User: The target is the secretion system C-terminal sorting domain-containing protein from Bergeyella zoohelcum, possibly just one domain of it.

Target sequence: MGGSLAAQFHAESFVPKEEVIIAYKNASRDVLVVKTTQQSMKIKSIAIFDILGTQVAQFSTNTNSMEIDLSRLRNGKYLMSYSLNDNTQKVKQIIKQ

Starting minibinder, 63 residues: DFEAVWDFFFEEFEKRGIRDPDPFYAIYLRIVRRYRRGGRRSYRELLRELYEALEKFLEEEEQ

The two are predicted to dock like this:
């Protein structure tokens, strides 16, 4: 039998699911890429705040992925507030270096 | 200073092995945004709210 339980467990041993992942497009970290992990999930909005709560960016969209230009932000820590098409709203830390 | 407060949060998450601090960042943002809209709230009151929120978050994660 080729379909052993061990083979099934190996296929299931992978990185825990996240709704959204972030990455930097280049070494300068000037462009943030935000992607959903499932095609059924769409980003509806993104707002970026500094740690004092000042909004420094705002976007509305309906896509699985978007790029955000961070080139005008001072280096430091920021909070990305985002909403998805299921109306959940969540926050991730991002770092501009 | 505010950067020191943030470093303290990071150190607490590391010390306690918090795997997903994102729910706390949502709480943090809500508190600081309310403080900014309130205008005249004292920095000491803001810090108290942030530390109380951190304490509650850490207690929930330990269960």
């Amino acid at each position: 039998m080729g379909g052993s339980l061990a083979a099934q467990f190996h296929a299931e041993s992978f990185v825990p699911k996240e709704e959204v992942i972030i990455a930097y497009k280049n070494a300068s970290r000037d462009v943030l890429v935000v992607k959903t992990t499932q095609q059924s999930m769409k980003i509806k909005s993104i707002a970026i705040f500094d740690i004092l709560g000042t909004q420094v960016a705002q976007f509305s969209t309906n896509t699985n992925s978007m790029e955000i230009d961070l080139s005008r932000l001072r280096n430091g820590k920021y909070l990305m507030s985002y909403s998805l098409n299921d109306n959940t709203q969540k926050v991730k830390q991002i770092i501009k270096q | 200073d505010f950067e020191a407060v943030w470093d303290f949060f990071f150190e607490e998450f590391e010390k306690r092995g918090i795997r997903d601090p994102d729910p706390f960042y949502a709480i943090y943002l809500r508190i600081v945004r309310r403080y900014r809209r309130g205008g005249r709230r004292s920095y000491r009151e803001l810090l108290r709210e942030l530390y109380e929120a951190l304490e509650k978050f850490l207690e929930e994660e330990e269960q």

What is the site like?

Reply: The target offers a hydrophobic strand surface of Phe49, Leu79 and Val91, along with polar Lys77, Ser81, Lys92 and Gln93, and a loop spanning Ile51 to Thr54. Binder helix 1 meets the site through Phe2, Trp6 and Asp7, and helix 2 through side chains from Asp22 to Arg36. All structures and outcomes here are computed predictions, not measurements.

User: The baseline is the best design so far. What does the swap E3P do?

Reply: Binder Glu3, in helix 1, grazes target Ile51 and Lys77. The swap is predicted to leave binding about the same, so the baseline stays. Proline makes no lasting contact, suggesting that the glutamate contributes little.

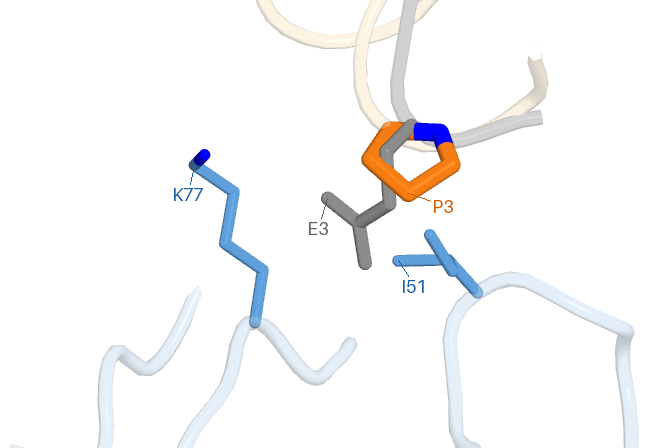
E3P beside target Ile51 and Lys77, with the old side chain gray, the new one orange and target residues blue. The close-ups each come from a single predicted structure, whose polar contacts are dashed; a bond that most other predictions lack is treated as absent in the text.

User: What about P21I?

Reply: Binder Pro21, in helix 2, has no stable target contact. The swap is predicted to impair binding and is dropped. Isoleucine makes none either, while neighboring Asp22 loses its packing against target Lys92, perhaps through a local shift of the helix.

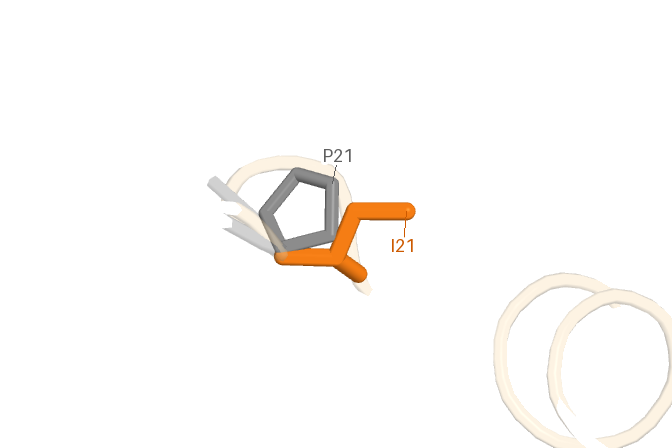
P21I, with no target residue near enough to draw.

User: And E3P/Y25A/Y28W/R40S?

Reply: In helix 2, Tyr25 rests on target Leu79, Val91 and Gln93, while Tyr28 contacts target Ile51 and Leu79 and hydrogen-bonds to the Ile51 backbone. Binder Glu3 is peripheral, and loop residue Arg40 has no steady partner. This variant is expected to be a stronger binder and becomes the baseline. Trp28 keeps the hydrogen bond, both it and Pro3 lie against Ile51, Ala25 only brushes the strands, and Ser40 stays free. The indole may suit the target loop, but no swap can be credited alone.

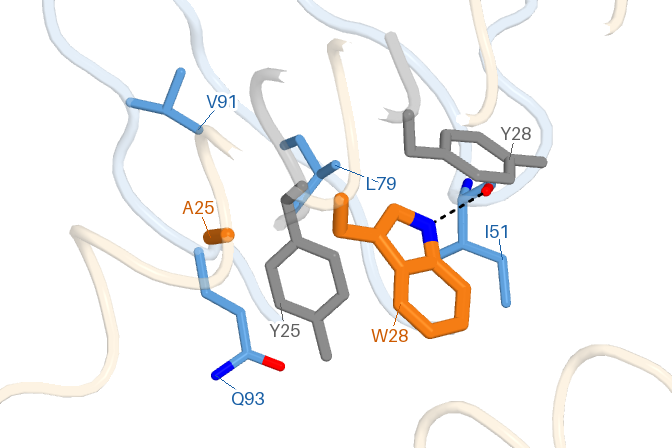
Y28W and Y25A with target Ile51, Leu79, Val91 and Gln93.

User: How does R36Y fare?

Reply: Arg36, in helix 2, lies along target Gly53 and Thr54, hydrogen-bonding to the latter. Tyrosine is predicted to impair binding and is not kept. It only skims target Leu52 and Thr54; a rigid ring may fit this loop poorly.

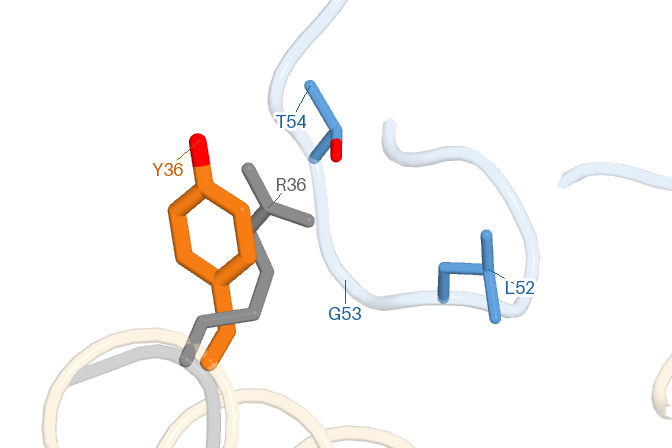
R36Y with target Leu52, Gly53 and Thr54.

User: What happens with A25W/L29F/R33T/R36H?

Reply: Along helix 2, Ala25 brushes the strands, Leu29 covers target Phe49 and Leu79, Arg33 meets Phe49, and Arg36 holds the target loop. A much weaker binder is expected, so the baseline stands. No reliable bound arrangement emerges. Larger rings might crowd the strands, but the cause is unresolved.

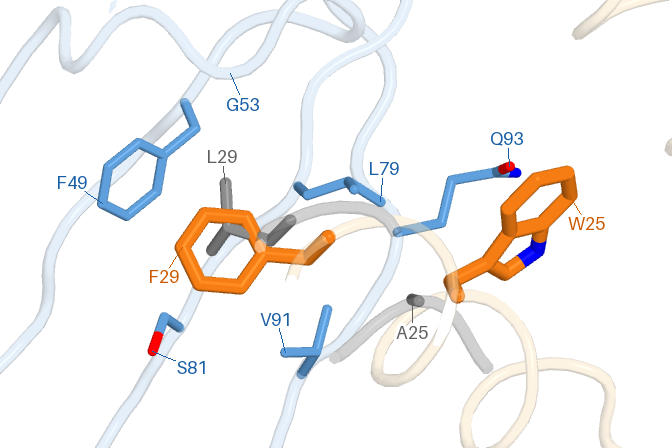
L29F and A25W with target residues including Phe49, Leu79 and Val91.

User: And R19Q/D22F/A26G/L29V?

Reply: Binder loop residue Arg19 has no steady partner, Asp22 forms a salt bridge with target Lys92, Ala26 touches target Val91, and Leu29 covers the hydrophobic patch. The set is predicted to impair binding greatly and is discarded. Its placement is uncertain. Lost charge pairing, reduced packing and a helix-loosening glycine could each contribute.

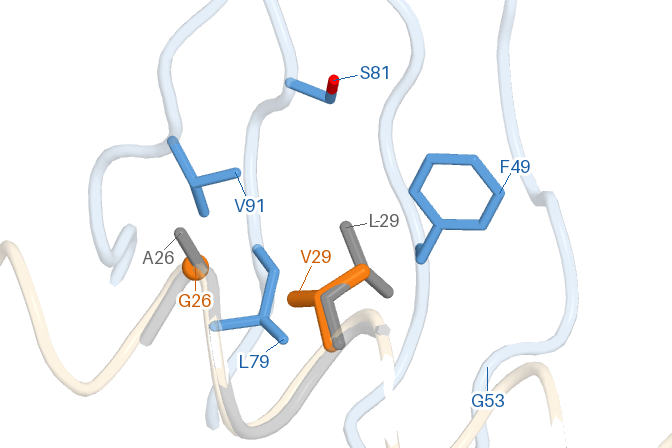
L29V and A26G, laid onto the earlier design's pose, near target Phe49, Leu79 and Val91.

User: What does R19K/W28F do?

Reply: Binder Arg19 is unengaged, while Trp28 presses on target Ile51 and bonds to its backbone. The pair is expected to give a weaker binder and is dropped. Lys19 stays free; Phe28 keeps the packing but has no side-chain hydrogen-bond donor, the likely cost.

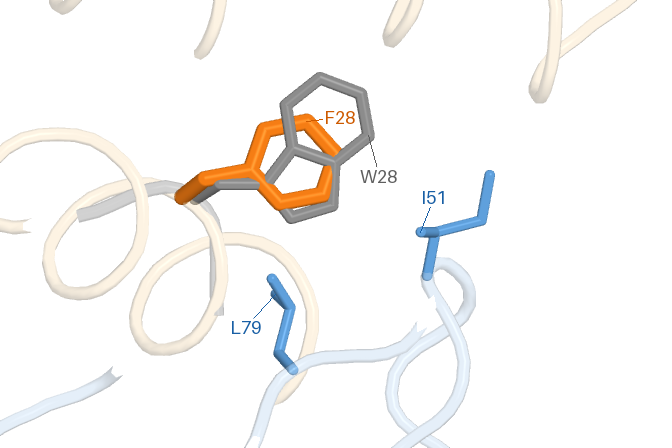
W28F with target Ile51 and Leu79.

User: How about V32Y/R36H?

Reply: Val32, in helix 2, sits against target Leu52, and Arg36 against target Gly53 and Thr54. These swaps are predicted to impair binding severely, leaving the baseline in place. There is no dependable model of the contacts, though two rings may be too bulky beside this loop.

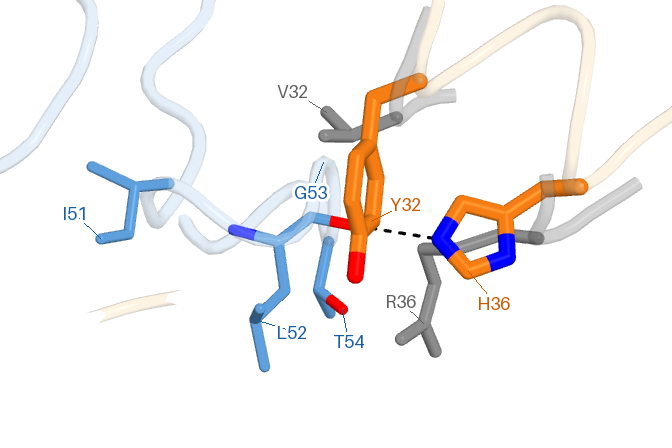
R36H and V32Y with target Ile51, Leu52, Gly53 and Thr54.

User: What about D22A alone?

Reply: Binder Asp22 packs and pairs its charge with target Lys92. The variant is expected to be a far weaker binder and is rejected. Alanine merely grazes target Val91; binder Leu29 gains contact with Val91, and Phe2 loses target Ile51. This single swap points to the salt bridge as an anchor.

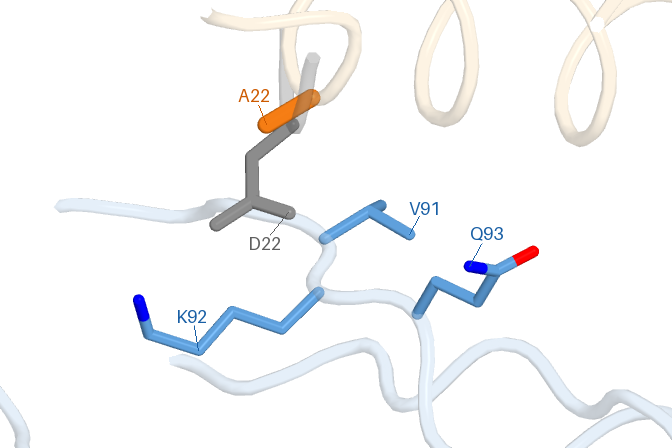
D22A with target Val91, Lys92 and Gln93.

User: And F2N?

Reply: Phe2, in helix 1, covers target Ile51 and Leu52. Asparagine is predicted to impair binding, so it is not adopted. It retains only Leu52, and binder Pro3 loses Ile51 too. A polar amide probably suits these greasy side chains poorly.

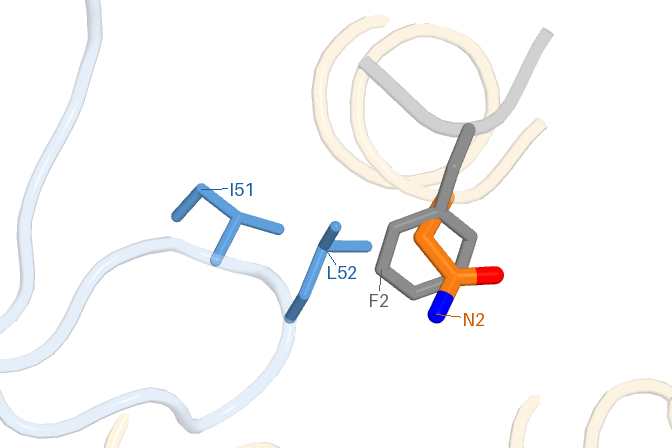
F2N with target Ile51 and Leu52.

User: What comes of F10Y/D22P/A26L/R36A?

Reply: Phe10, in helix 1, brushes target Gln93; binder Asp22, Ala26 and Arg36 meet target Lys92, Val91 and the loop, respectively. A much weaker binder is expected, and the baseline holds. Tyr10 now reaches target Gln93 more fully, Pro22 meets target Lys90, and Leu26 target Gln89 and Val91. Ala36 hardly reaches the loop, and Trp6 loses target Lys77. The added packing apparently cannot offset the losses, including the salt bridge.

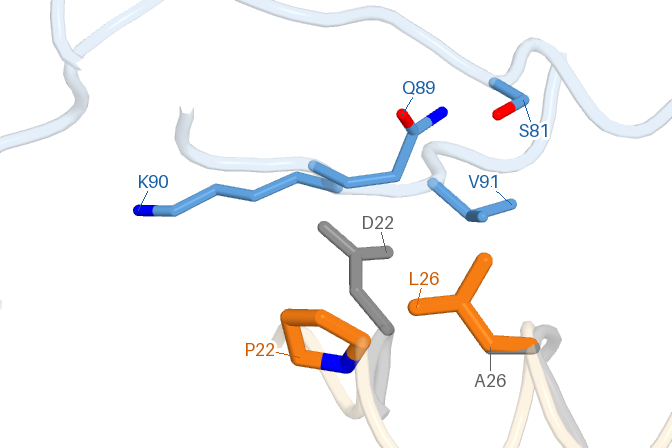
D22P and A26L, with the old binder laid onto the new pose, near target Gln89, Lys90 and Val91.

User: How does R19A/R33Q fare?

Reply: Binder Arg19 is free, and Arg33 leans on target Phe49. Binding is predicted to be essentially unchanged, and the baseline stays. Ala19 finds no partner and Gln33 only skims target Phe49 and Gly53, so neither arginine seems essential.

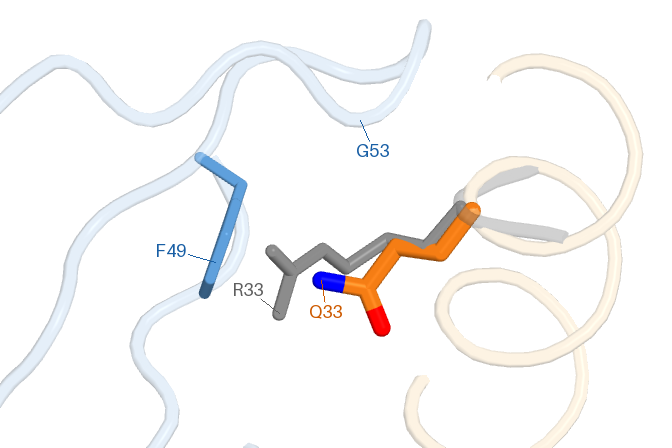
R33Q with target Phe49 and Gly53.

User: What about F10L?

Reply: Binder Phe10 makes only glancing contact with target Gln93. This swap is predicted to improve binding and joins the baseline. Leu10 settles against target Lys77, although binder Pro3 loses target Ile51. Leucine may fit better along the lysine's hydrocarbon stem.

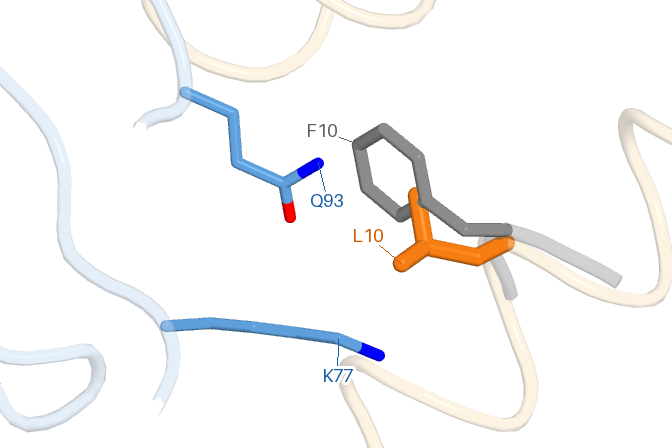
F10L with target Lys77 and Gln93.

User: And F2L/P21I?

Reply: Binder Phe2 covers target Ile51 and Leu52, while Pro21 has no lasting contact. The result is expected to be a stronger binder, and both swaps carry forward. Leu2 keeps Leu52, Ile21 grazes target Gln93, and binder Asp22 loses a hydrogen bond to the Gln93 backbone. These contacts do not explain the gain. P21I alone is unfavorable on an earlier baseline, but this trial does not isolate F2L.

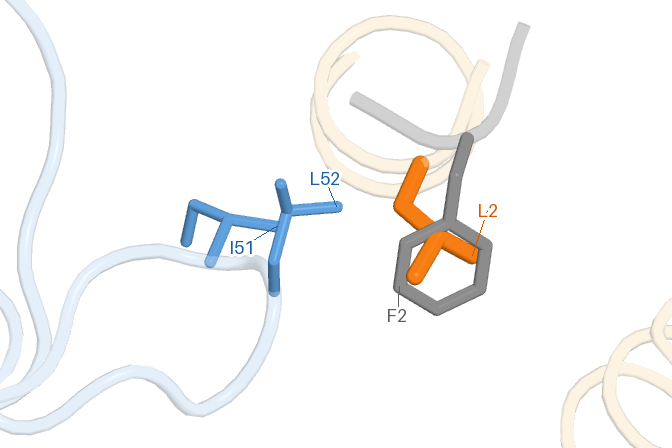
F2L with target Ile51 and Leu52.

User: What does W6A/R19L do?

Reply: Trp6, in helix 1, spans target Ile51, Leu79 and Gln93, hydrogen-bonding to the last; binder Arg19 is free. The pair is predicted to impair binding and is dropped. Ala6 scarcely reaches Ile51, and Leu19 stays unengaged. Binder Pro3, Ile21 and Asp22 gain contacts while Ala25 and Trp28 lose some. Removing the broad indole is the likely cost.

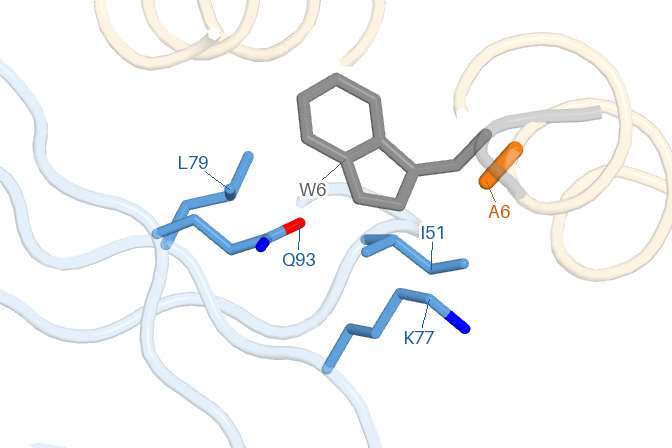
W6A with target Ile51, Lys77, Leu79 and Gln93.

User: How about L2I/R36V?

Reply: Binder Leu2 touches target Leu52; Arg36 lies on target Gly53 and bonds to Thr54. An about equally strong binder is expected, so the baseline remains. Ile2 keeps Leu52, Val36 and binder Val32 both contact Gly53, and Trp28 loses target Leu79. The Thr54 hydrogen bond seems dispensable, perhaps while Gly53 stays covered.

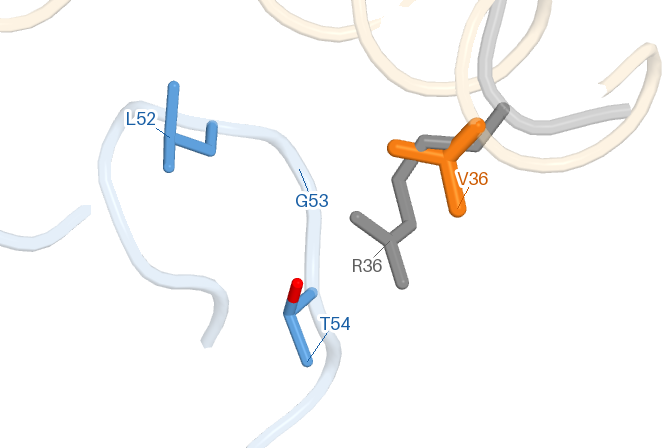
R36V with target Leu52, Gly53 and Thr54.

User: And D20V/A25Y?

Reply: Binder loop residue Asp20 has no stable contact, and Ala25 now rests on target Val91. The swaps are predicted to impair binding and are not kept. Val20 stays free, while Tyr25 reaches target Leu79, Val91, Lys92 and Gln93. However, binder Leu10 and Trp28 lose target Lys77 and Leu79, respectively. The ring may displace other contacts, though D20V could also matter.

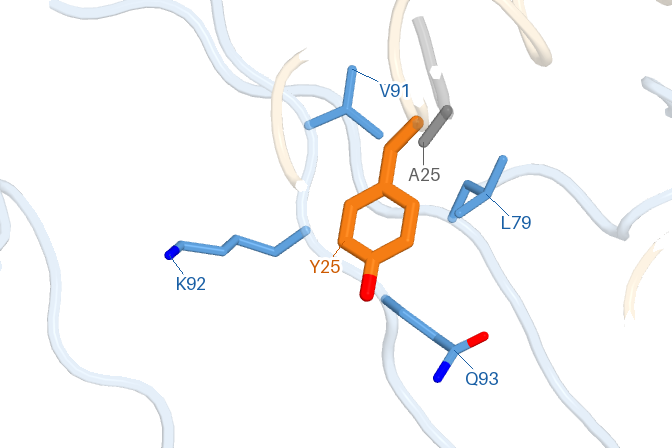
A25Y with target Leu79, Val91, Lys92 and Gln93.

User: What happens with A25T/W28Q?

Reply: Binder Ala25 meets target Val91, and Trp28 covers target Ile51 and Leu79 while bonding to the Ile51 backbone. The variant is expected to be a far weaker binder and is set aside. It cannot be placed reliably. Losing the indole and adding a branched side chain at binder position 25 may both hurt.

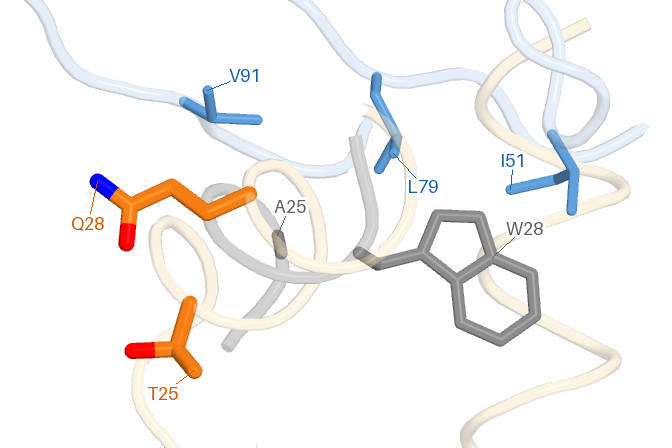
W28Q and A25T, laid onto the earlier design's pose, with target Ile51, Leu79 and Val91.

User: What about D22V/V32L?

Reply: Binder Asp22 pairs with target Lys92, and Val32 touches target Leu52. The combination is predicted to impair binding greatly and is discarded. Leu32 keeps Leu52, but Val22 meets target Lys90 instead. Binder Leu10 loses target Lys77, and Arg33 loses a hydrogen bond to the target's Gly53 backbone. The missing salt bridge is again the likeliest cause.

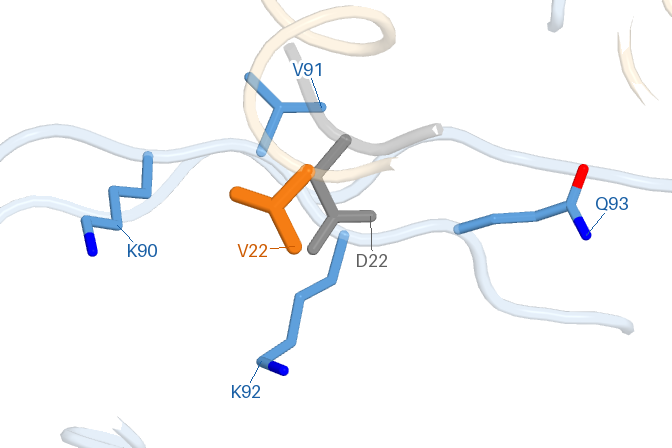
D22V with target Lys90, Val91, Lys92 and Gln93.

User: Which design is best overall?

Reply: The one carrying F2L/E3P/F10L/P21I/Y25A/Y28W/R40S. It is expected to be a much stronger binder than the start, and its interface is modelled with confidence.

Final sequence: DLPAVWDFFLEEFEKRGIRDIDPFAAIWLRIVRRYRRGGSRSYRELLRELYEALEKFLEEEEQ

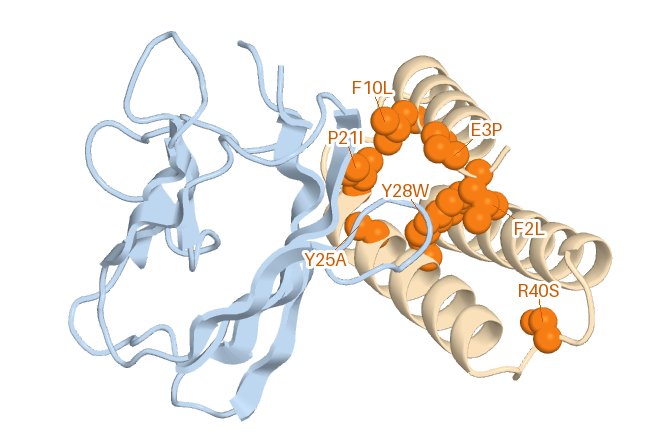
The final complex, with the target pale blue, the binder pale orange and side chains that differ from the start as orange spheres.

User: What does this target want from a binder?

Reply: The predictions favor a hydrophobic center with specific polar anchors. Binder Asp22 pairs with target Lys92, and Asp7, never varied, with target Lys77. Binder Trp6 and Trp28 cover target Ile51 and Leu79 while hydrogen-bonding to Gln93 and the Ile51 backbone, respectively.

Around them, the predictions favor aliphatic binder side chains: leucine or isoleucine at 2, Leu10, Leu29 and Val32, with small alanines at 25 and 26 facing target Val91. Several of these preferences rest on combined swaps. Binder positions 33 and 36 appear more tolerant, accepting glutamine and valine, respectively.

Above all, the predictions argue against removing Asp22. They also disfavor a polar amide at binder position 2, losing the large hydrogen-bonding rings at 6 or 28, and placing rings at 36 or, less certainly, at 25 and 32.